Shaping a nanobody against a group II intron maturase domain

A tyrosine, one of an adjacent pair on a helix, stands out in this site, surrounded by other aromatic rings and flanked by charged side chains. It belongs to the target, a bacterial group II intron maturase-specific domain-containing protein, and the binder is a nanobody. Every complex here is a model, and every binding outcome is a prediction drawn from it.

Target sequence: MSDYSPAISRKVARKLRQTIKREWNLKSHTHLSLNDLARRINPVVTGWINYYGRFCRSELHSVLNYVNMALVKWAMRKYKRLRRRKTRADKWLKGVARRSPQLFSHWQYQSWMIRAV

Starting nanobody: QVQLVESGGGSVQAGGSLRLSCAASGNTFGILLLGWFRQAPGKEREGVAALLRGTTNTYYADSVKGRFTVSLDNAKNTVYLQMNSLKPEDTALYYCAAKERVTLDPTRWRGGYEYWGQGTQVTVSA

Structure prediction before any mutation:
């Protein structure tokens, strides 16, 4: 049984966001396809969901939203038609999630977000 | 602050088995990759095995595949290395290591470990 405080949950979430920003640095991976990114991201995020999903639920959703934001920034750098067009890139990614909801493992965990489009 | 304490080392004859344990304490909720390294006298430290927490994903050096198994008990915060079919070349000081930051490149499981134990000696005689 793992008891933990809201302060620990926030510390973990900050560390996960730093990992996404500093270690993953998706903007440097524009040579990869979206499918390639999914193959690399899915194992790590699955681990996060399985390990943190019972006690860090709201903070975990925040972290997973940060993954989505990193994917949007990656798309804006990779695709000329999305460059400097954040709203268009957001809509593009939501469209991908609607058409292929299983592409990223966290999109199934966050399925209610897909419906809000 | 994470502390790692290894145990279970010792002397065995070739063909024997040992199970190493590594108890993690402190602020362990951020630890996502746990691994085992070893260093023989006069050689560089090398990665042996690692496990991605929350998954069944494990990584092994080619020299130990099929003989060693890494596992994790989350309730005890303890990672294990089951070593079977031991050979004299497995003789080394074995270290537990852990890191919070996991890269997207699965082949790079060997690098970037932030926390290290003091080591436990494994000696395999012919």
């Amino acid at each position: 049984m793992s008891d933990y405080s809201p302060a620990i949950s926030r510390k973990v979430a900050r560390k996960l966001r730093q990992t996404i920003k500093r270690e993953w640095n998706l903007k440097s991976h524009t040579h990869l396809s979206l499918n390639d990114l999914a193959r690399r991201i899915n194992p790590v995020v699955t681990g996060w969901i399985n390990y943190y999903g019972r006690f860090c639920r709201s903070e975990l959703h925040s972290v997973l939203n940060y993954v989505n934001m990193a994917l949007v920034k990656w798309a804006m750098r990779k695709y000329k038609r999305l460059r400097r067009r954040k709203t268009r890139a957001d809509k593009w990614l939501k469209g991908v999630a609607r058409r292929s909801p299983q592409l990223f493992s966290h999109w199934q965990y966050q399925s209610w977000m897909i419906r809000a489009v | 602050q994470v502390q790692l304490v290894e145990s279970g080392g010792g002397s065995v004859q070739a063909g024997g088995s040992l199970r190493l344990s590594c108890a993690a304490s402190g602020n362990t909720f951020g630890i996502l990759l746990l691994g085992w390294f070893r260093q023989a006298p006069g050689k560089e430290r090398e990665g042996v095995a690692a496990l991605l927490r929350g998954t069944t994903n494990t990584y092994y050096a080619d020299s130990v595949k099929g003989r060693f198994t890494v596992s994790l008990d989350n309730a005890k915060n303890t990672v294990y290395l089951q070593m079977n079919s031991l050979k004299p070349e497995d003789t080394a000081l074995y270290y537990c290591a852990a890191k919070e930051r996991v890269t997207l490149d699965p082949t790079r499981w060997r690098g970037g470990y932030e926390y290290w134990g003091q080591g436990t000696q494994v000696t395999v005689s012919a």

Numbering runs sequentially along each chain, with no antibody scheme. Edits are always in the binder, and each variant is compared with the reference, the best design so far.

Variant 1. It seems that Phe29→Leu, Arg101→Phe and Gly111→Glu, when placed in the reference, are unfavorable to predicted binding. In CDR1, Leu29 keeps the backbone hydrogen bond to target Tyr52 and trades target Ile8 for Val12, Tyr51 and Phe55. In CDR3, Phe101 lies against target Lys15, Thr19 and Glu23 but cannot form arginine's salt bridge to Glu23, a possible cost. Glu111 makes no lasting contact. The starting design remains the reference.

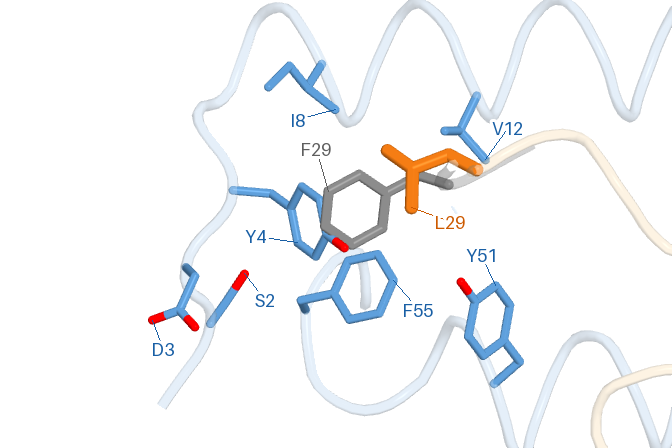
Phe29→Leu near target Tyr4, Val12, Tyr51 and Phe55, with the old side chain gray, the new one orange and target residues blue. Throughout, dashed lines are the polar contacts of just the one model drawn; a bond that most other predictions lack is treated as absent in the text.

Variant 2. Consequence of Thr28→Val, Phe29→Thr and Glu100→Asn: roughly preserved binding in the model. Residue 28 still only grazes target Tyr51, which binder Asn74 now touches. The smaller Thr29 loses target Ile8 but keeps Tyr4 and the backbone bond to Tyr52. Neutral Asn100 gives up the salt bridge to target Lys15, so that charge pair appears dispensable here. The reference is unchanged.

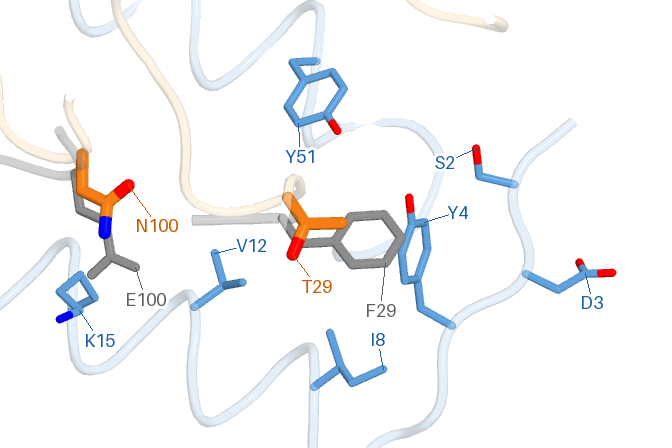
Phe29→Thr and Glu100→Asn near target Tyr4, Ile8 and Lys15.

Variant 3. Introduce Leu32→His and Val102→Leu and what you get is no real shift in predicted binding. Binder His32 loses target Trp48 but hydrogen-bonds to Tyr52, perhaps an even exchange. Leu102, like valine, rests on target Val44 and bonds to Trp24 through its backbone. Binder Glu100 stops packing against target Lys15. Neither edit is kept.

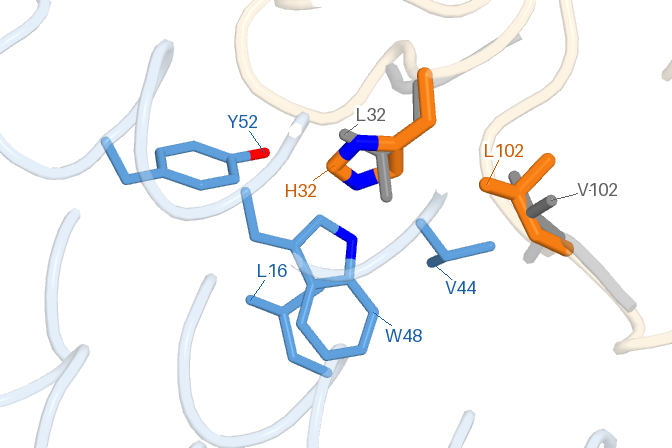
Val102→Leu and Leu32→His near target Val44, Trp48 and Tyr52.

Variant 4. Leu52→Gly and Arg101→His seem inconsequential for modeled binding. In CDR2, Gly52 has no side chain to reach target Pro43, while His101 touches target Glu23 without a salt bridge. New contacts may compensate, as binder Phe29, Leu32 and Asn74 pick up target Phe55, Leu16 and Tyr51, respectively. The reference stands.

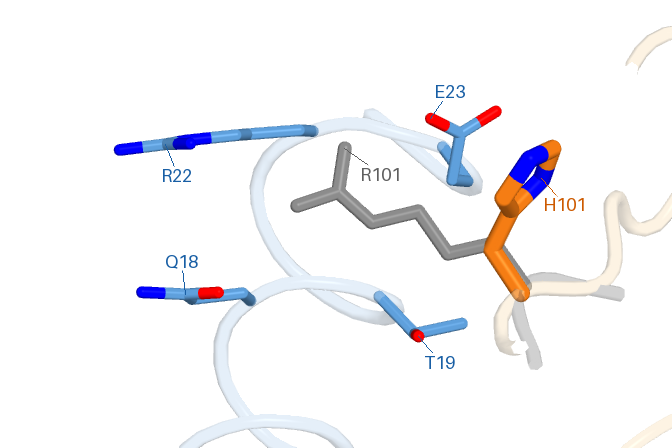
Arg101→His near target Thr19, Arg22 and Glu23.

Variant 5. Consequence of Gly30→Asp and Gly54→Leu: greatly weakened predicted binding. The variant has no reliable placement on the target, so there are no new contacts to read. In the reference, binder Gly30 skims target Val12 and Tyr52, and Gly54 bonds through its backbone to target Asn50. A charge beside a greasy patch, or bulk at a close backbone approach, could be responsible. Both glycines stay.

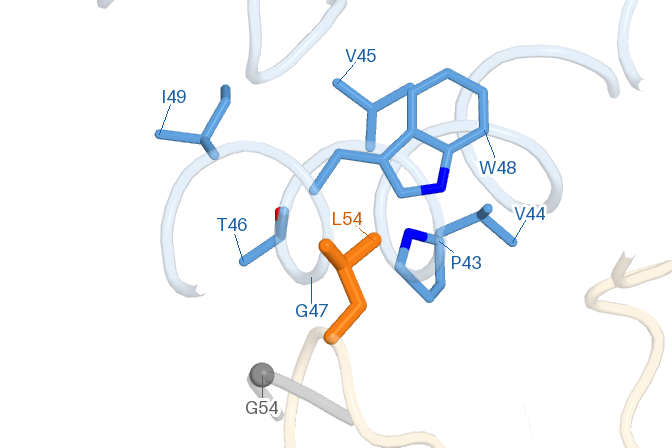
Gly54→Leu, laid onto the reference pose, near target Thr46, Gly47 and Trp48.

Variant 6. Introduce Gly30→Leu, Arg53→Trp, Thr55→Asn and Thr103→Ala and what you get is a steep decline in predicted binding, again with no dependable pose. The edits replace Arg53, which packs against and hydrogen-bonds to target Tyr51, and Thr55, which rests on target Thr46. Residues 30 and 103 make only glancing contacts in the reference. Blame cannot be divided, and all four edits are dropped.

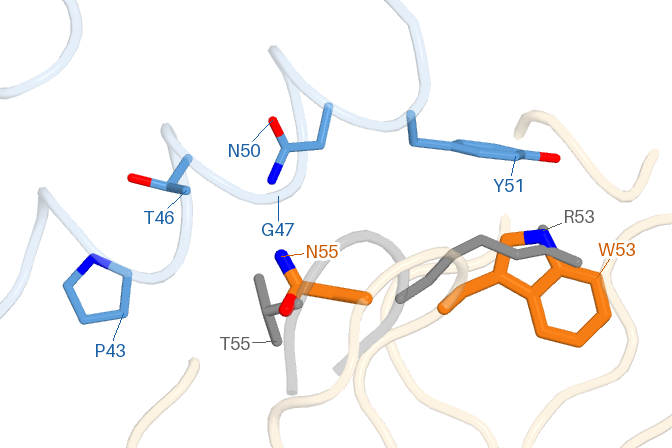
Arg53→Trp and Thr55→Asn, laid onto the reference pose, near target Thr46, Asn50 and Tyr51.

Variant 7. It seems that Phe29→Tyr, Gly54→Leu and Asp105→Phe are strongly unfavorable to computed binding. No trustworthy complex emerges. Tyr29 adds a hydroxyl to a ring that lay on target Tyr4 and Ile8, and Phe105 removes a negative charge near target Arg40. Gly54→Leu, shared with variant 5, is a suspect. The reference holds.

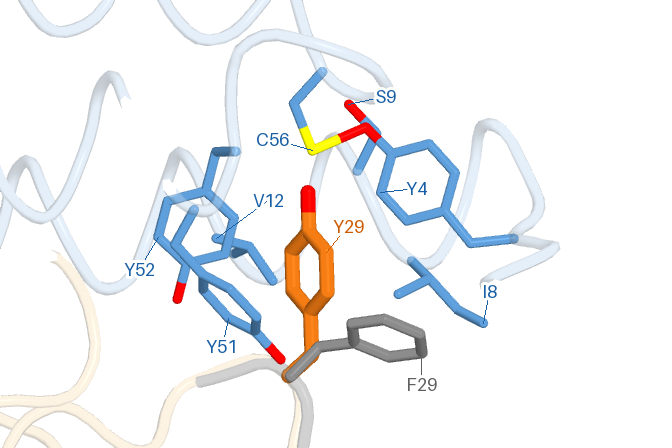
Phe29→Tyr, laid onto the reference pose, near target Tyr4, Ile8 and Tyr52.

Variant 8. Consequence of Gly54→Ala and Thr103→Asn: much weaker predicted binding, without a credible pose. Glycine fits spaces and backbone angles that other residues cannot, so even a methyl group might disturb the bond to target Asn50. However, binder Thr103, which brushes target Glu23, Trp24 and Val44, also changes in variant 6 and may matter too. Both edits are discarded.

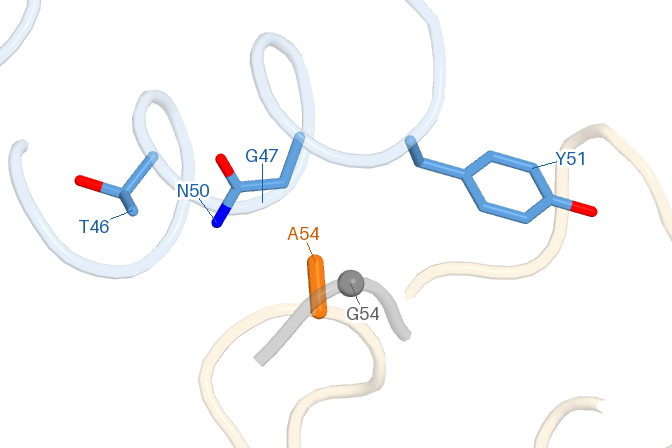
Gly54→Ala near target Thr46, Gly47, Asn50 and Tyr51.

Variant 9. Introduce Phe29→Trp, Asn57→Phe, Val102→Leu and Leu104→Trp and what you get is a sharp decline in modeled binding. Trp29 leaves target Tyr4 and Ile8 for Val12 and Lys15, and Phe57 settles on target Pro43. Trp104 keeps target Trp24, Arg40 and Ile41 and adds the target's Leu26, His29, Leu32 and Leu37. Yet Leu102 lacks the backbone bond to target Trp24 that it retains in variant 3, suggesting that the added bulk displaces CDR3. Nothing is carried forward.

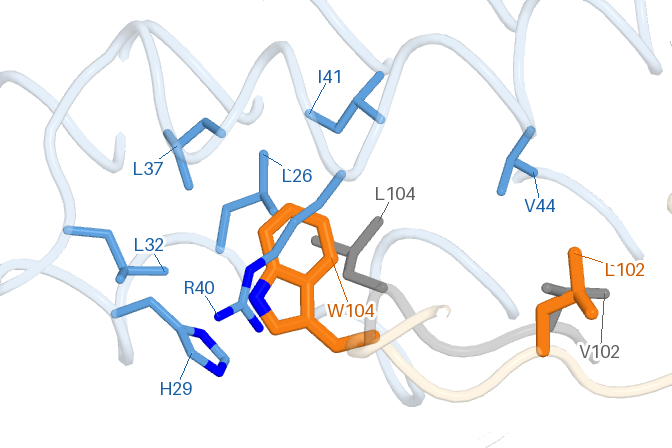
Leu104→Trp and Val102→Leu near target Leu26, Arg40, Ile41 and Val44.

Variant 10. Leu52→Met and Leu104→Met, placed in the reference, appear inconsequential for predicted binding. Met52 shifts from target Pro43 to Val44. Met104 keeps leucine's partners and extends to target Leu26 and His29. A slim, flexible chain may fit here more easily than tryptophan, though the extra reach brings no evident gain. The reference is retained.

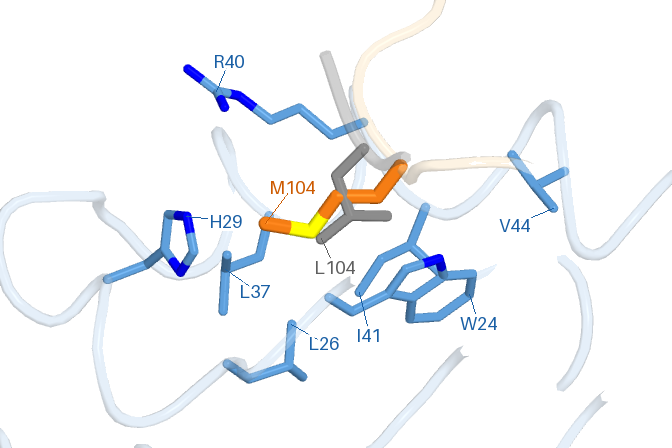
Leu104→Met near target Trp24, Leu26, His29, Arg40 and Ile41.

Variant 11. Consequence of Leu32→Ser, Val102→Ile and Asp105→Gly: severely weakened binding in the prediction, with no convincing pose. Serine offers little to cover target Trp48 and Tyr52 as binder Leu32 does. Ile102 adds bulk at the contact with target Val44, and Gly105 may loosen CDR3 near target Arg40. Any of these could contribute, and none is kept.

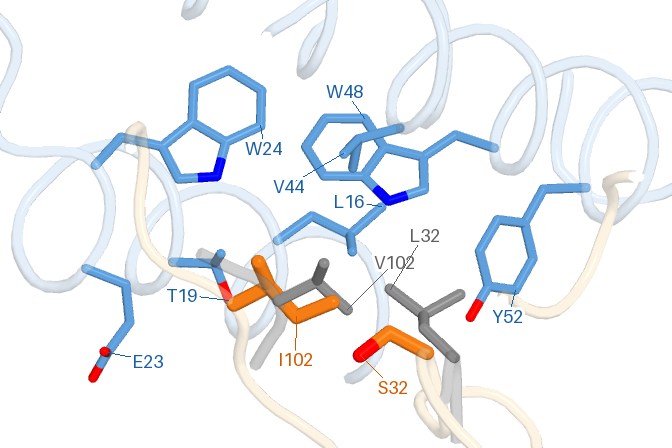
Val102→Ile and Leu32→Ser, laid onto the reference pose, near target Trp24, Val44, Trp48 and Tyr52.

Variant 12. Introduce Phe29→Leu, Gly30→Leu, Thr55→Ser and Glu100→Asp and what you get is an improvement in predicted binding. Leu29 nestles among target Tyr4, Tyr51 and Phe55, while Leu30 covers target Val12 and, presumably, the hydrocarbon stems of Lys11 and Lys15. Ser55 trades packing on target Thr46 for a hydrogen bond to the Pro43 backbone, and Asp100 preserves the salt bridge to target Lys15. Binder Leu32, Leu52 and Asn57 gain packing, although Arg53 loses its hydrogen bond. Both new leucines also occur in poorer variants, so the credit belongs to the combination, which becomes the reference.

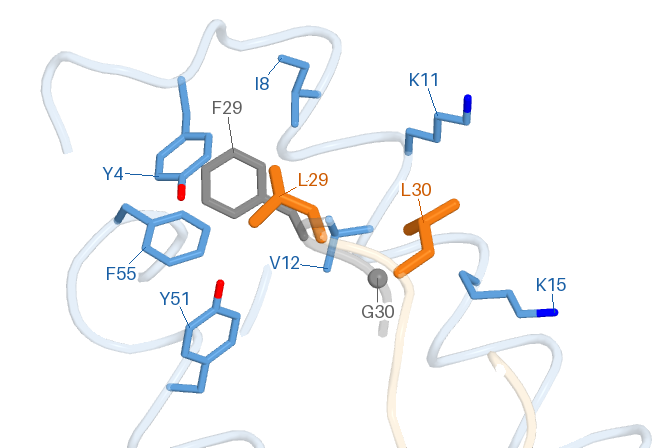
Phe29→Leu and Gly30→Leu near target Tyr4, Lys11, Val12, Lys15 and Phe55.

Variant 13. It seems that Leu52→Ile, Arg101→Tyr and Gly112→Asn are favorable to modeled binding. Tyr101 exchanges the salt bridge for packing against target Thr19 and Glu23, and its hydroxyl may suit this polar patch. Ile52 touches target Pro43 and Val44 more lightly than leucine does, and Asn112 makes no lasting contact. Binder Arg53 regains its bond to target Tyr51, while binder Leu32 and Asn74 shed contacts. All three edits enter the reference.

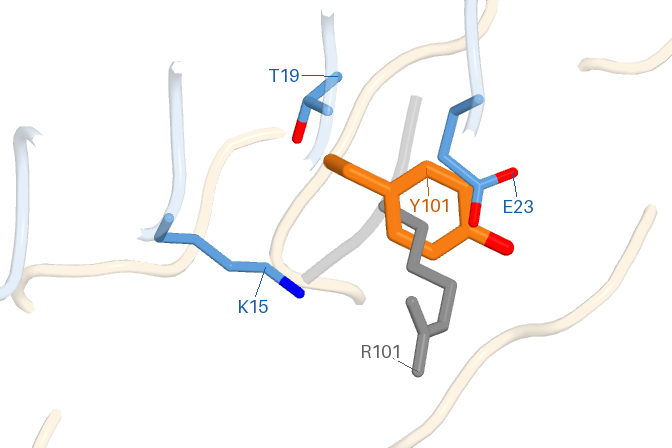
Arg101→Tyr near target Lys15, Thr19 and Glu23.

Variant 14. Consequence of Gly54→Leu, Ser55→Thr, Asn57→Arg and Tyr101→Leu: far weaker predicted binding and no reliable pose. Ser55 and Asn57 both engage target Pro43 in the reference, and Arg57 would bring positive charge near target Arg39 and Arg40. Leu101 removes the ring from target Thr19 and Glu23. Once more, losing Gly54 coincides with losing the pose. The reference stays.

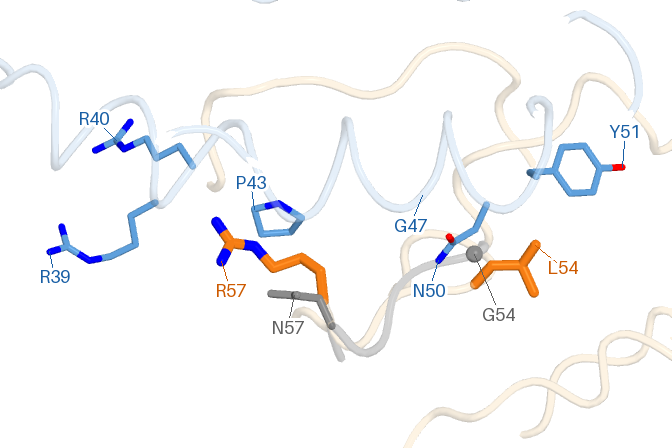
Gly54→Leu and Asn57→Arg near target Arg40, Pro43, Gly47 and Asn50.

Variant 15. Introduce Thr28→Tyr and Thr103→Met and what you get is a large decline in computed binding. Tyr28 only skims target Tyr51, as threonine does, and Met103 retains just a faint contact with target Trp24. Binder Ile52 packs more firmly on target Val44, but Leu29 loses packing on target Val12 and Tyr52. The threonines may help position their loops, and both stay.

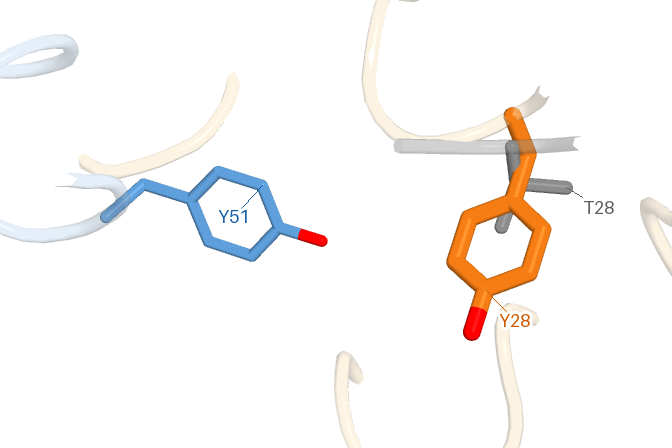
Thr28→Tyr beside target Tyr51.

Variant 16. Arg110→Phe and Gly111→Lys, placed in the reference, seem favorable to predicted binding. Neither CDR3 position holds a contact with the target before or after, so the contacts do not explain the gain. An effect on loop shape is conceivable. This variant becomes the reference.

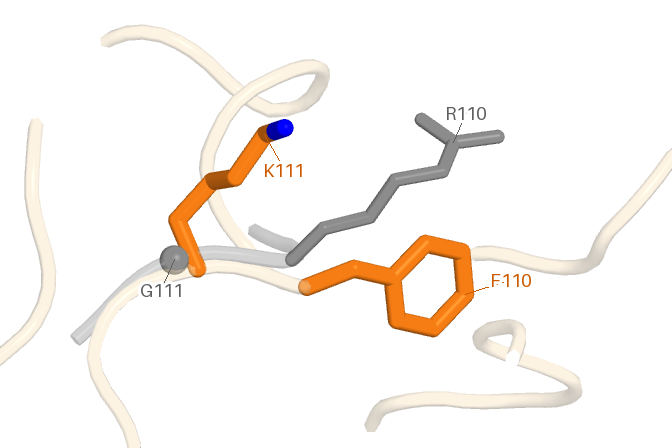
Arg110→Phe and Gly111→Lys, with no target residue close enough to draw.

Variant 17. Consequence of Leu33→Phe and Thr56→Asp: greatly weakened binding in the model. Neither position engages the target in either form, and binder Leu29 even gains target Tyr51. The contacts leave the loss unexplained, and the edits are dropped.

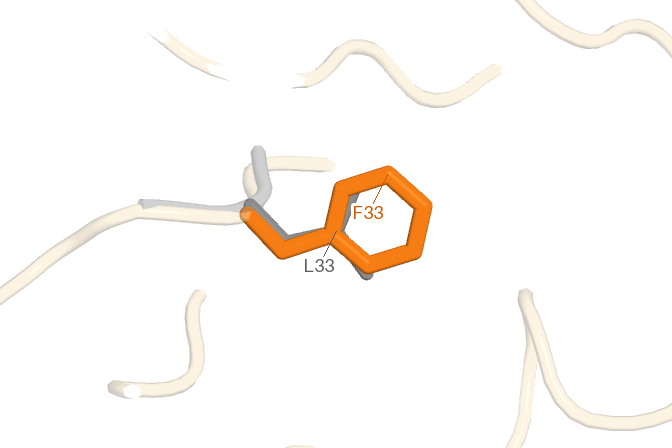
Leu33→Phe, with no target residue close enough to draw.

The best design overall is variant 16, which includes the edits of variants 12 and 13. It has a confidently modeled interface and is predicted to bind far better than the starting nanobody.

Final nanobody: QVQLVESGGGSVQAGGSLRLSCAASGNTLLILLLGWFRQAPGKEREGVAALIRGSTNTYYADSVKGRFTVSLDNAKNTVYLQMNSLKPEDTALYYCAAKDYVTLDPTRWFKNYEYWGQGTQVTVSA

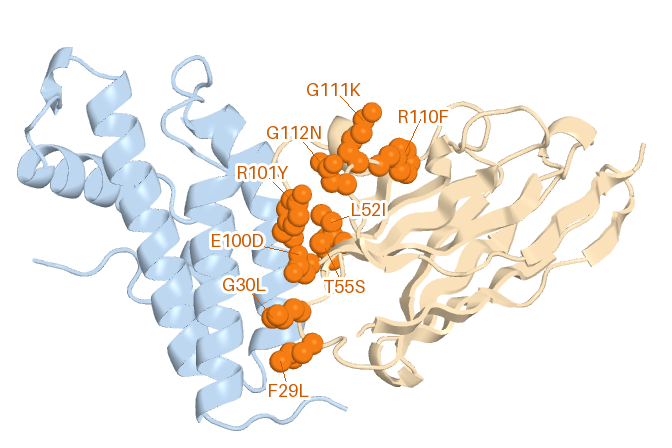
The final complex, with the target pale blue, the binder pale orange and side chains that differ from the start as orange spheres.

For this target, the predictions favor moderately sized hydrophobic side chains in CDR1. Binder Leu29, Leu30 and Leu32 together cover target Val12, Trp48, Tyr52 and Phe55, with a backbone bond from Leu29 to Tyr52. In CDR2, they favor Gly54 against target Asn50, Arg53 on target Tyr51, and Ile52 and Asn57 at target Pro43. In CDR3, they favor an acid at 100 facing target Lys15, tyrosine at 101 over target Thr19 and Glu23, and aliphatic residues at 102 and 104 around target Trp24, Ile41 and Val44. Neither starting salt bridge appears essential.

The models argue against replacing binder Gly54, Thr103 or Asp105, and against loading the interface with large rings, although none of these changes is tested alone. Positions away from the target also deserve care, since editing them can move predicted binding in either direction.